The target was an EF-hand domain-containing protein from Chloroflexota, or possibly one domain of it. Its site ran across several helices and loops, with an aromatic patch flanked by charged side chains. The binder was an 86-residue miniprotein that faced this surface with two helices. Plausible as they may be, all the structures and binding effects described here were computed rather than measured.

Target sequence: MRNKQDFLELNVVPEGREAWLSYEDYRALERLFEAVDVPGSGKLDLTYLALYDFLVRVAGLTLPRDKAAIHFNAFTLLRRGYKIEEITEREYRELLRLMDGLEQPHKTDLELHDTGRHRDLYNYLTKTMGLPVQAGRGPAWYRAQALIEKHPQQ

Starting binder, the first baseline: LSDKVIEDLRELRRKVRNVIRNAETFIDVLIEQVRELRELEDEDDEYYEDIRRELKKTFGQFKKFLILAKEELTDLVDEIYEEAFG

Predicted starting complex, target first:
Amino acid sequence: MRNKQDFLELNVVPEGREAWLSYEDYRALERLFEAVDVPGSGKLDLTYLALYDFLVRVAGLTLPRDKAAIHFNAFTLLRRGYKIEEITEREYRELLRLMDGLEQPHKTDLELHDTGRHRDLYNYLTKTMGLPVQAGRGPAWYRAQALIEKHPQQ
Amino acid sequence: LSDKVIEDLRELRRKVRNVIRNAETFIDVLIEQVRELRELEDEDDEYYEDIRRELKKTFGQFKKFLILAKEELTDLVDEIYEEAFG
């Protein structure tokens, strides 16, 4: 996805782009996004200009200078998470164990049986690995999947 | 009345469609979070409180998005009106 029109139609940073933020940059985006969280602030336009500049120059996005579009893209990028260069072999094997037979969160409405397993996965990611992952089975599951897929096999 | 006014109205329509799609994404996230809270029985669970906090944040972000989208669309309508009648 290379042009602004295609990006907007997907509403998510396209796969295969280097849109994953470093941990430091992810934390910076969090702070900027929290700053636009104050309705009626006299600084609203300044905070959206700062957020726009970050999304374009640091995250590498192409988007219009439209406050609603800026807000939406920051929201979705934060749900995606940040790039982890490597995980340890121990972390990889534990993620494989935690994910074994765990169904995708949005794939079926019948999945009430896995709540404890999604919690265990979330807790491993956030508490043991120290990753800033949003609470909920979606962010945790897709984060773990991405880490497993990118792990080099030797 | 110029072809530019028509072009700008078509752009407005495209922006409205994008606003609706983005709003639907916010709603899908809210539904996911509410469903997970319903499946958790222990409200004293740390995971339950984490999801509840994220749900409150998502509502706040969705409300902010709607306020911004209304402002942007209204400004565009005013601009097209001035183009047509100014």

Under N22E, T25E and Y47N, predicted binding was far worse, and no reliable pose emerged. The binder's Asn22 and Thr25 had rested on the target's Phe72, and its Tyr47 against Arg119 and Tyr122. Placing two carboxylates beside an aromatic face may have been costly, as may losing the tyrosine ring.

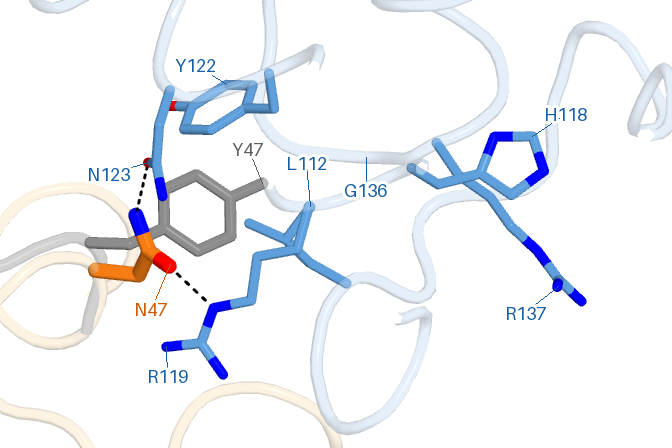
Y47N near the target's Arg119, Tyr122 and Asn123, with the old side chain gray, the new one orange and target residues blue. Dashes in these pictures mark polar contacts in a single prediction; the discussion ignores those that don't recur across predictions.

E36D, E46K and Q61M seemed to diminish predicted affinity. The binder's Asp36 kept the glutamate's contacts with the target's Arg137. Lys46, however, forfeited the salt bridge to the target's Lys127, and Met61 still touched Phe33 and Phe75 but lost the side-chain hydrogen bond to His71. These polar losses were the likelier causes.

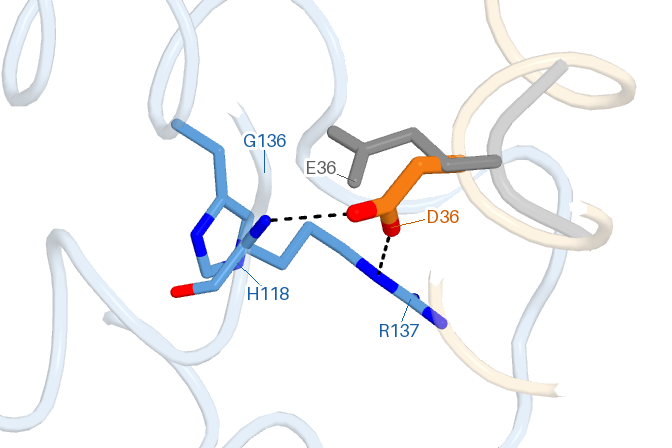
E36D beside the target's His118, Gly136 and Arg137.

With R14A, F26N and V29I, modelled binding suffered. The binder's position 14 made no lasting contact either way. Its Phe26 had lain against the target's Phe72 and Phe75, whereas asparagine only grazed Phe72. Ile29 kept the target's Arg79 but left Phe75, as did the binder's Thr58, suggesting that the aromatic patch was now poorly covered.

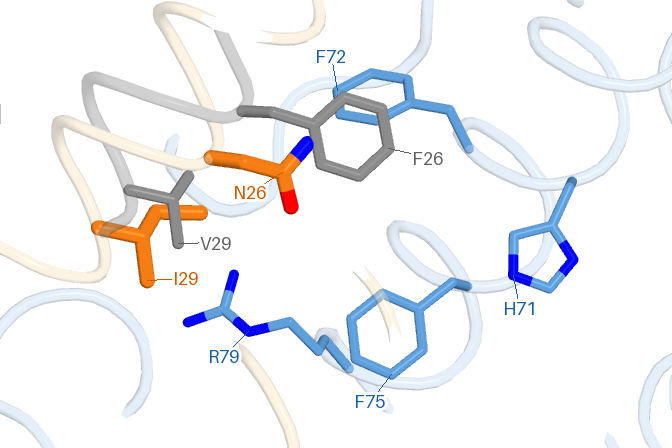
F26N and V29I facing the target's Phe72, Phe75 and Arg79.

Once N22F and F65W were introduced, the binder was predicted to hold the target more loosely. Its Phe22 met the target's Phe72 as asparagine had. Trp65 kept Ala68 and Phe72, reached His71 and hydrogen-bonded to the Ala68 backbone. Despite further gains elsewhere, the binder's Thr58 left Phe75 and its Glu39 and Gln61 each lost a hydrogen bond, perhaps because the added bulk unsettled the fit.

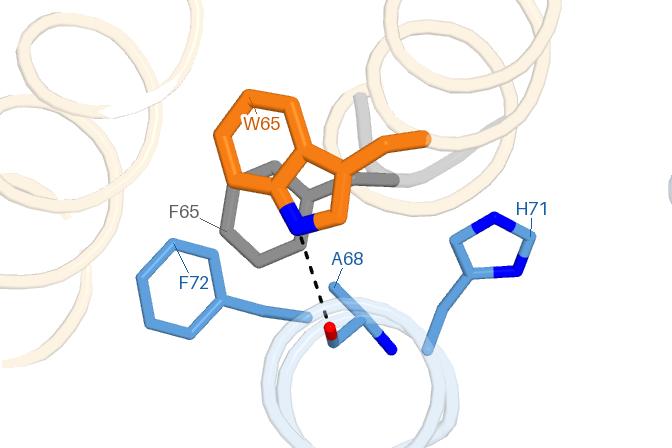
F65W among the target's Ala68, His71 and Phe72.

When Q33N and L68E were made, the binder was expected to bind far worse, and its placement became uncertain. Its Gln33 had only brushed the target's Arg79, but Leu68 had nestled among Tyr48, Lys67, Ala68 and His71. Forcing a charge into that enclosed position was the more plausible cause.

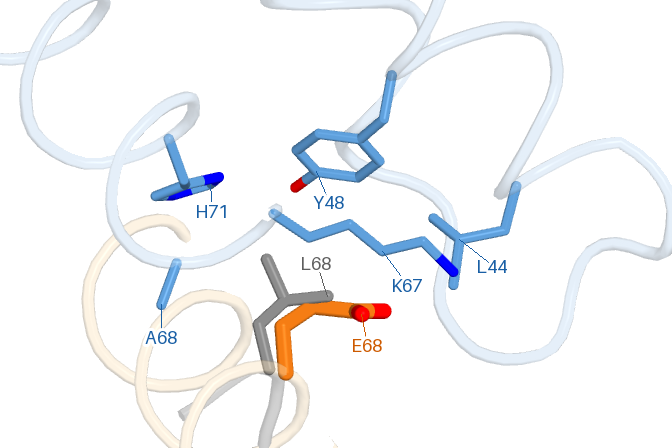
L68E, overlaid on the baseline pose, among the target's Tyr48, Lys67, Ala68 and His71.

Under K15H, I51T and Q61K, computed binding was far worse, with no dependable pose. The binder's Lys15 had paired with the target's Asp66, Ile51 had touched Ala135, and Gln61 had hydrogen-bonded to His71 beside Phe33 and Phe75. A weakened ion pair, a smaller nonpolar surface and a charge among rings could each have contributed.

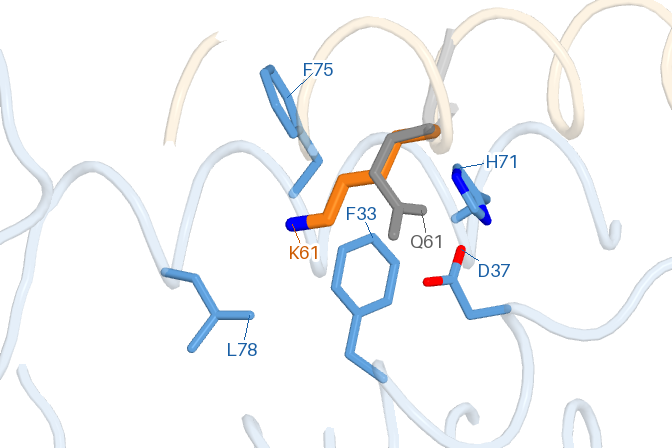
Q61K, overlaid on the baseline pose, near the target's Phe33, His71 and Phe75.

Y47G and I51D seemed to diminish predicted affinity sharply, and the complex could not be modelled with confidence. Glycine removed the binder's ring from the target's Arg119 and Tyr122, while aspartate put a charge where isoleucine had met Ala135. Both residues are also poor helix formers, so the second helix itself may have weakened.

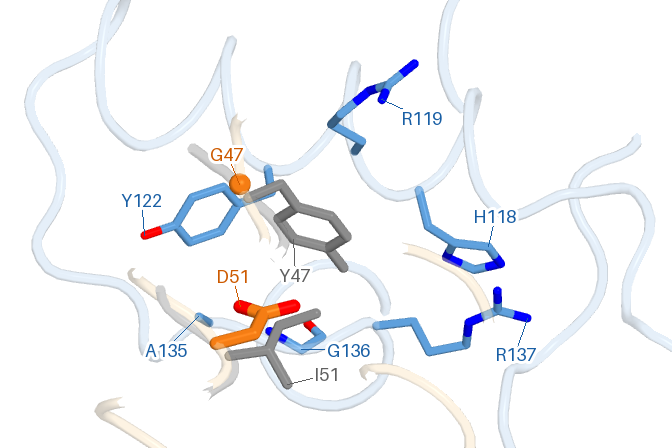
Y47G and I51D, overlaid on the baseline pose, near the target's Arg119, Tyr122 and Ala135.

With V29R and D45S, predicted binding suffered severely and no convincing pose remained. The binder's Val29 had touched the target's Phe75 and Arg79, so arginine there risked both crowding and repulsion. In the loop between the binder's helices, serine could not reproduce the salt bridge from Asp45 to the target's Arg119.

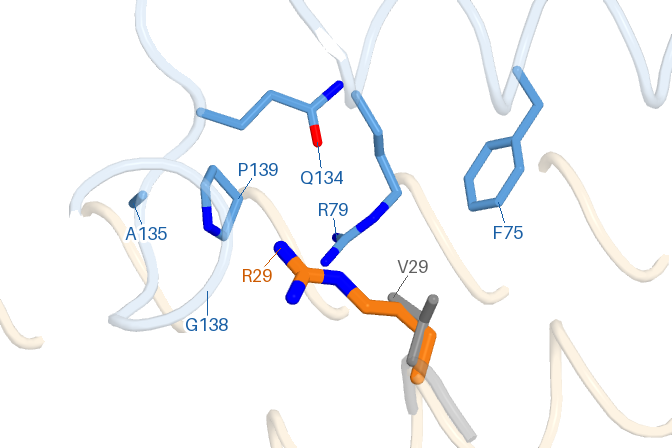
V29R, overlaid on the baseline pose, beside the target's Phe75 and Arg79.

Once R17E, N22Q and Y47N were in place, the modelled binder bound more loosely. Its position 17 stayed clear of the target, and Gln22 still met Phe72. Asn47 traded packing on the target's Arg119 and Tyr122 for a hydrogen bond to Asn123; the pose shifted, and the binder's Glu36 lost Arg137. Since a pose survived here, Y47N alone probably did not explain the first variant's collapse.

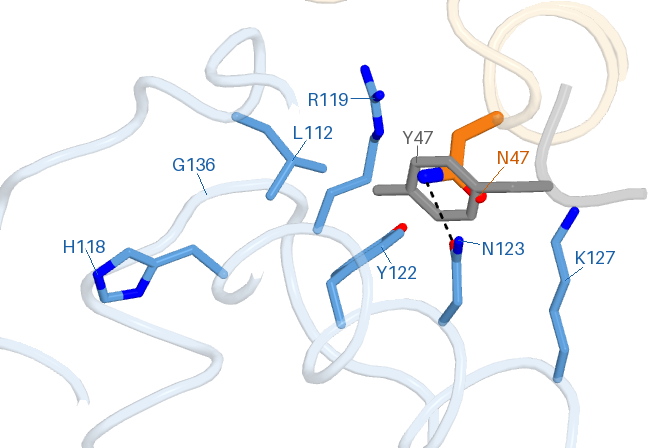
Y47N with the target's Arg119, Tyr122 and Asn123.

When T25I, R35E and Q61N were made, the binder was predicted to bind better, and this variant became the baseline. Its Ile25 offered the target's Phe72 a more nonpolar partner. Position 35 exchanged a salt bridge to the target's Asp109 for one to Arg137, which the binder's Glu36 gave up. Asn61 kept Phe33, Phae75 and the side-chain hydrogen bond to His71, losing the backbone one. No single replacement could be credited.

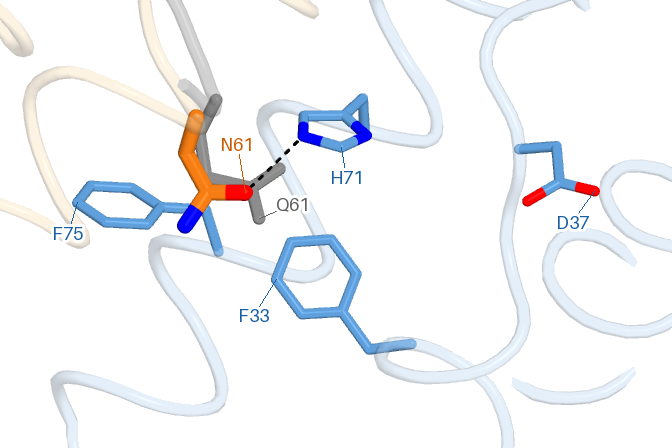
Q61N among the target's Phe33, His71 and Phe75.

Under E32D and L68E, expected binding was far worse, and the pose was unresolved. The binder's Glu32 had reached the target's Arg79, Arg137 and the Gly138 backbone, a span perhaps too long for aspartate. L68E had now accompanied two collapses, strengthening the inference that the hollow by the target's Tyr48 needed a nonpolar occupant.

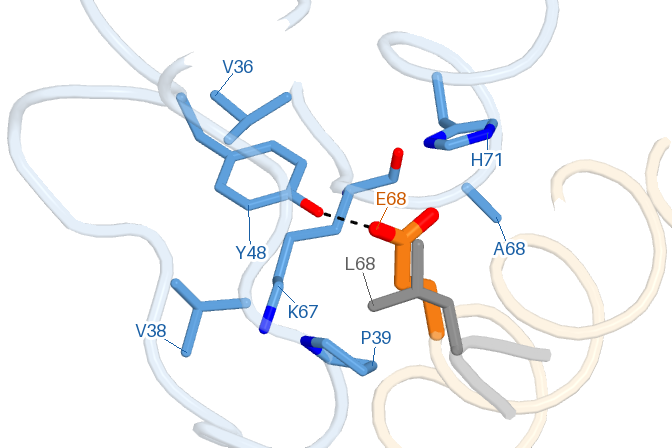
L68E with the target's Pro39, Tyr48, Lys67, Ala68 and His71.

F26I, E32L and N61W seemed to diminish computed affinity greatly. The binder's Ile26 kept the target's Phe72 but lost Phe75. Leu32 touched Leu112 in place of the glutamate's bonds to Arg79 and Gly138, and Trp61 lay on Phe33 and Phe75 without bonding to His71. Nonpolar contact apparently could not compensate for the lost polar pairings.

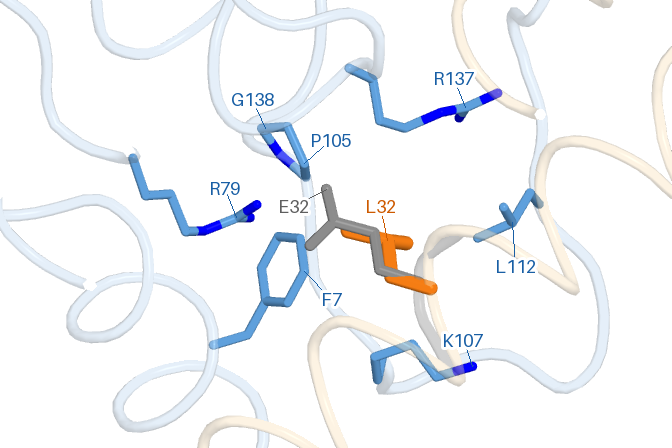
E32L near the target's Arg79, Leu112, Arg137 and Gly138.

With D28E, E36A and D45Q, predicted binding suffered badly and the pose moved. The binder's position 28 had no lasting partner before or after. Ala36 let go of the target's Arg137, Gln45 let go of Arg119, and the binder's Glu35 also lost its bridge to Arg137. Both arginines thus seemed to be anchors that called for acidic partners.

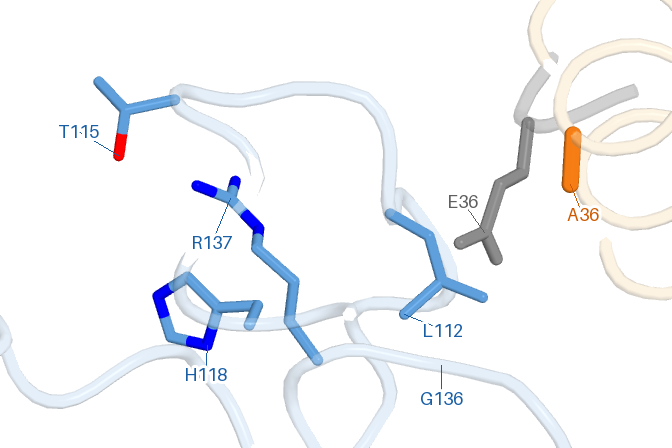
E36A near the target's Thr115, His118 and Arg137.

Once T58I and E72D were introduced, the binder was predicted to bind more tightly, and both were carried forward. Its Ile58 settled against the target's Phe75, which threonine had only skimmed. Asp72 remained near the like-charged Asp66 of the target, but hydrogen-bonded to the backbone of Ala68 as well as Lys67. The binder's Glu36 regained its bridge to Arg137, while Glu32 and Glu35 lost theirs. Either replacement could have supplied the gain.

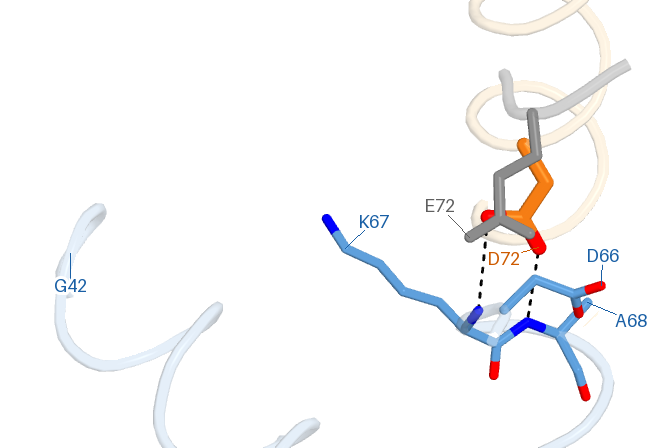
E72D beside the target's Asp66, Lys67 and Ala68.

When D50Y and D72E were made, the binder was expected to bind far worse, with no trustworthy pose. Its Asp50 had hydrogen-bonded to the target's Tyr122, and Asp72 to the Lys67 and Ala68 backbone. Because earlier baselines had accommodated Glu72, suspicion fell mainly on the bulky tyrosine at position 50.

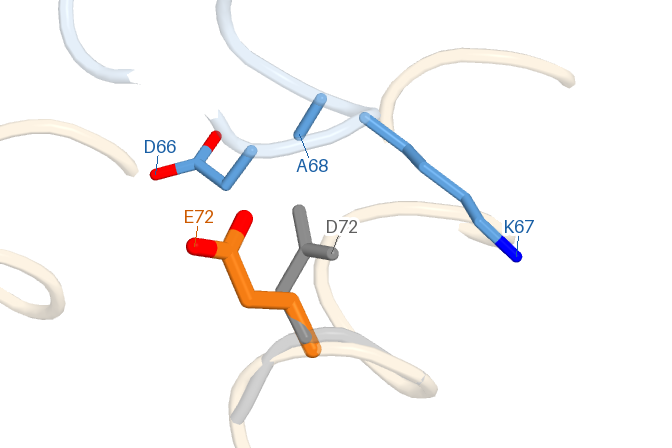
D72E, overlaid on the baseline pose, beside the target's Asp66, Lys67 and Ala68.

Under F26Y, L40Y and I51F, modelled binding was worse. The binder's Tyr26 kept the target's Phe72 and Phe75. Tyr40 added a hydrogen bond to the Thr115 backbone and contact with Arg119, while Phe51 spread from Ala135 to Tyr122 and Gly136. The binder's Asn61 lost its hydrogen bond to His71, but these mostly richer contacts did not readily explain the decline.

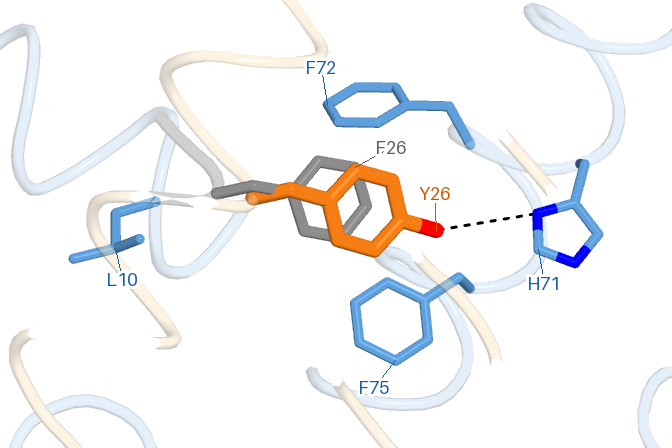
F26Y among the target's Leu10, His71, Phe72 and Phe75.

I25N, E36D and E49R seemed to enhance predicted affinity, and the variant became the baseline. The binder's Asn25 kept the isoleucine's contacts with the target's Glu9, Leu10 and Phe72 and added a hydrogen bond to the Leu10 backbone. Asp36 held Arg137 and gained a hydrogen bond to Thr115, while position 49 stayed out of contact. The new bonds may have helped, although E36D had also appeared in a weaker variant.

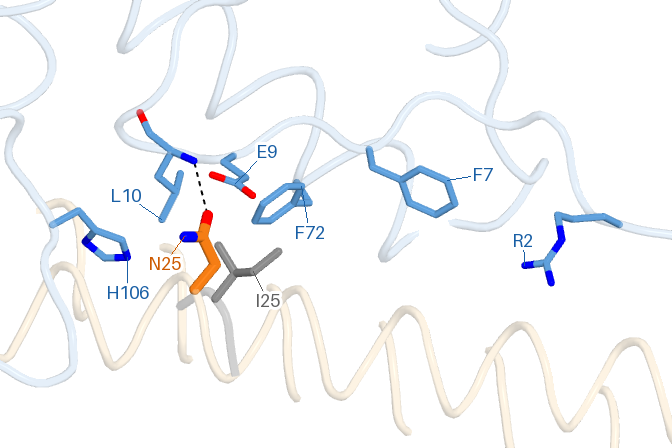
I25N beside the target's Glu9, Leu10 and Phe72.

With F26Y and E39S, predicted binding was essentially unaffected, and the baseline stood. The binder's Tyr26 covered the target's Leu10, Phe72 and Phe75 as phenylalanine had, and Ser39 hydrogen-bonded to Thr115, where glutamate had packed. The binder's Asn61 now touched His71 without a side-chain hydrogen bond. This tolerance suggested that L40Y or I51F lay behind the earlier decline with F26Y.

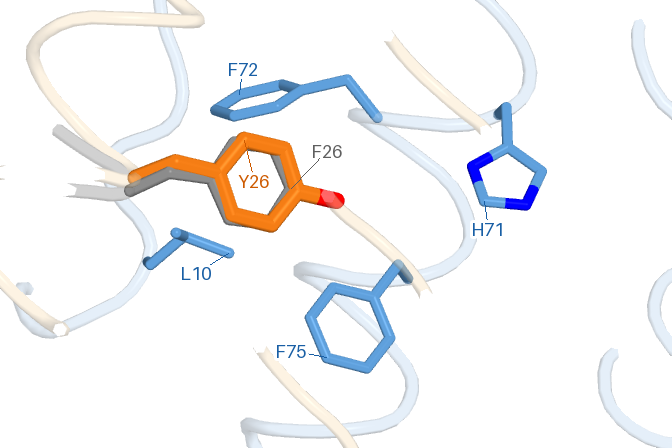
F26Y against the target's Leu10, Phe72 and Phe75.

The best design therefore differed from the start by T25N, R35E, E36D, E49R, T58I, Q61N and E72D. It was predicted to bind far better, through a confidently modelled interface.

Final binder: LSDKVIEDLRELRRKVRNVIRNAENFIDVLIEQVEDLRELEDEDDEYYRDIRRELKKIFGNFKKFLILAKEDLTDLVDEIYEEAFG

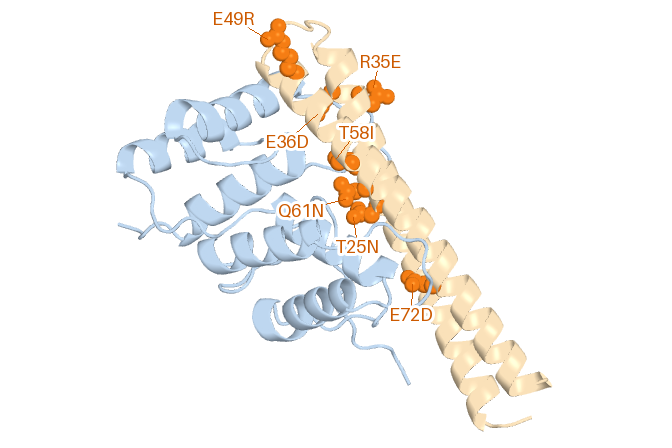
The final complex, with the target pale blue, the binder pale orange and the side chains that differ from the start as orange spheres.

Although replacements were always tested in groups, the predictions favored a consistent arrangement. At the center, the target's Phe72 and Phe75 were best covered by an aromatic ring at binder position 26, supported by Ile58 and Phe65, with Leu68 filling the hollow by the target's Tyr48. Short polar residues suited the margins: the binder's Asn25 at the target's Leu10 backbone, Asn61 at His71, and Asp72 at the Lys67 and Ala68 backbone.

Farther out, the predictions favored acids at binder positions 36, 45 and 46, facing the target's Arg137, Arg119 and Lys127, and lysine at 15, facing Asp66. They also favored retaining the binder's Glu32, along with Tyr47 and Asp50 against the target's Tyr122. They argued against charge at binder positions 29, 61 and 68, against losing the rings at 26 and 47, and against neutralizing the arginines' partners. Larger aromatic side chains were likewise disfavored, even where they added contacts.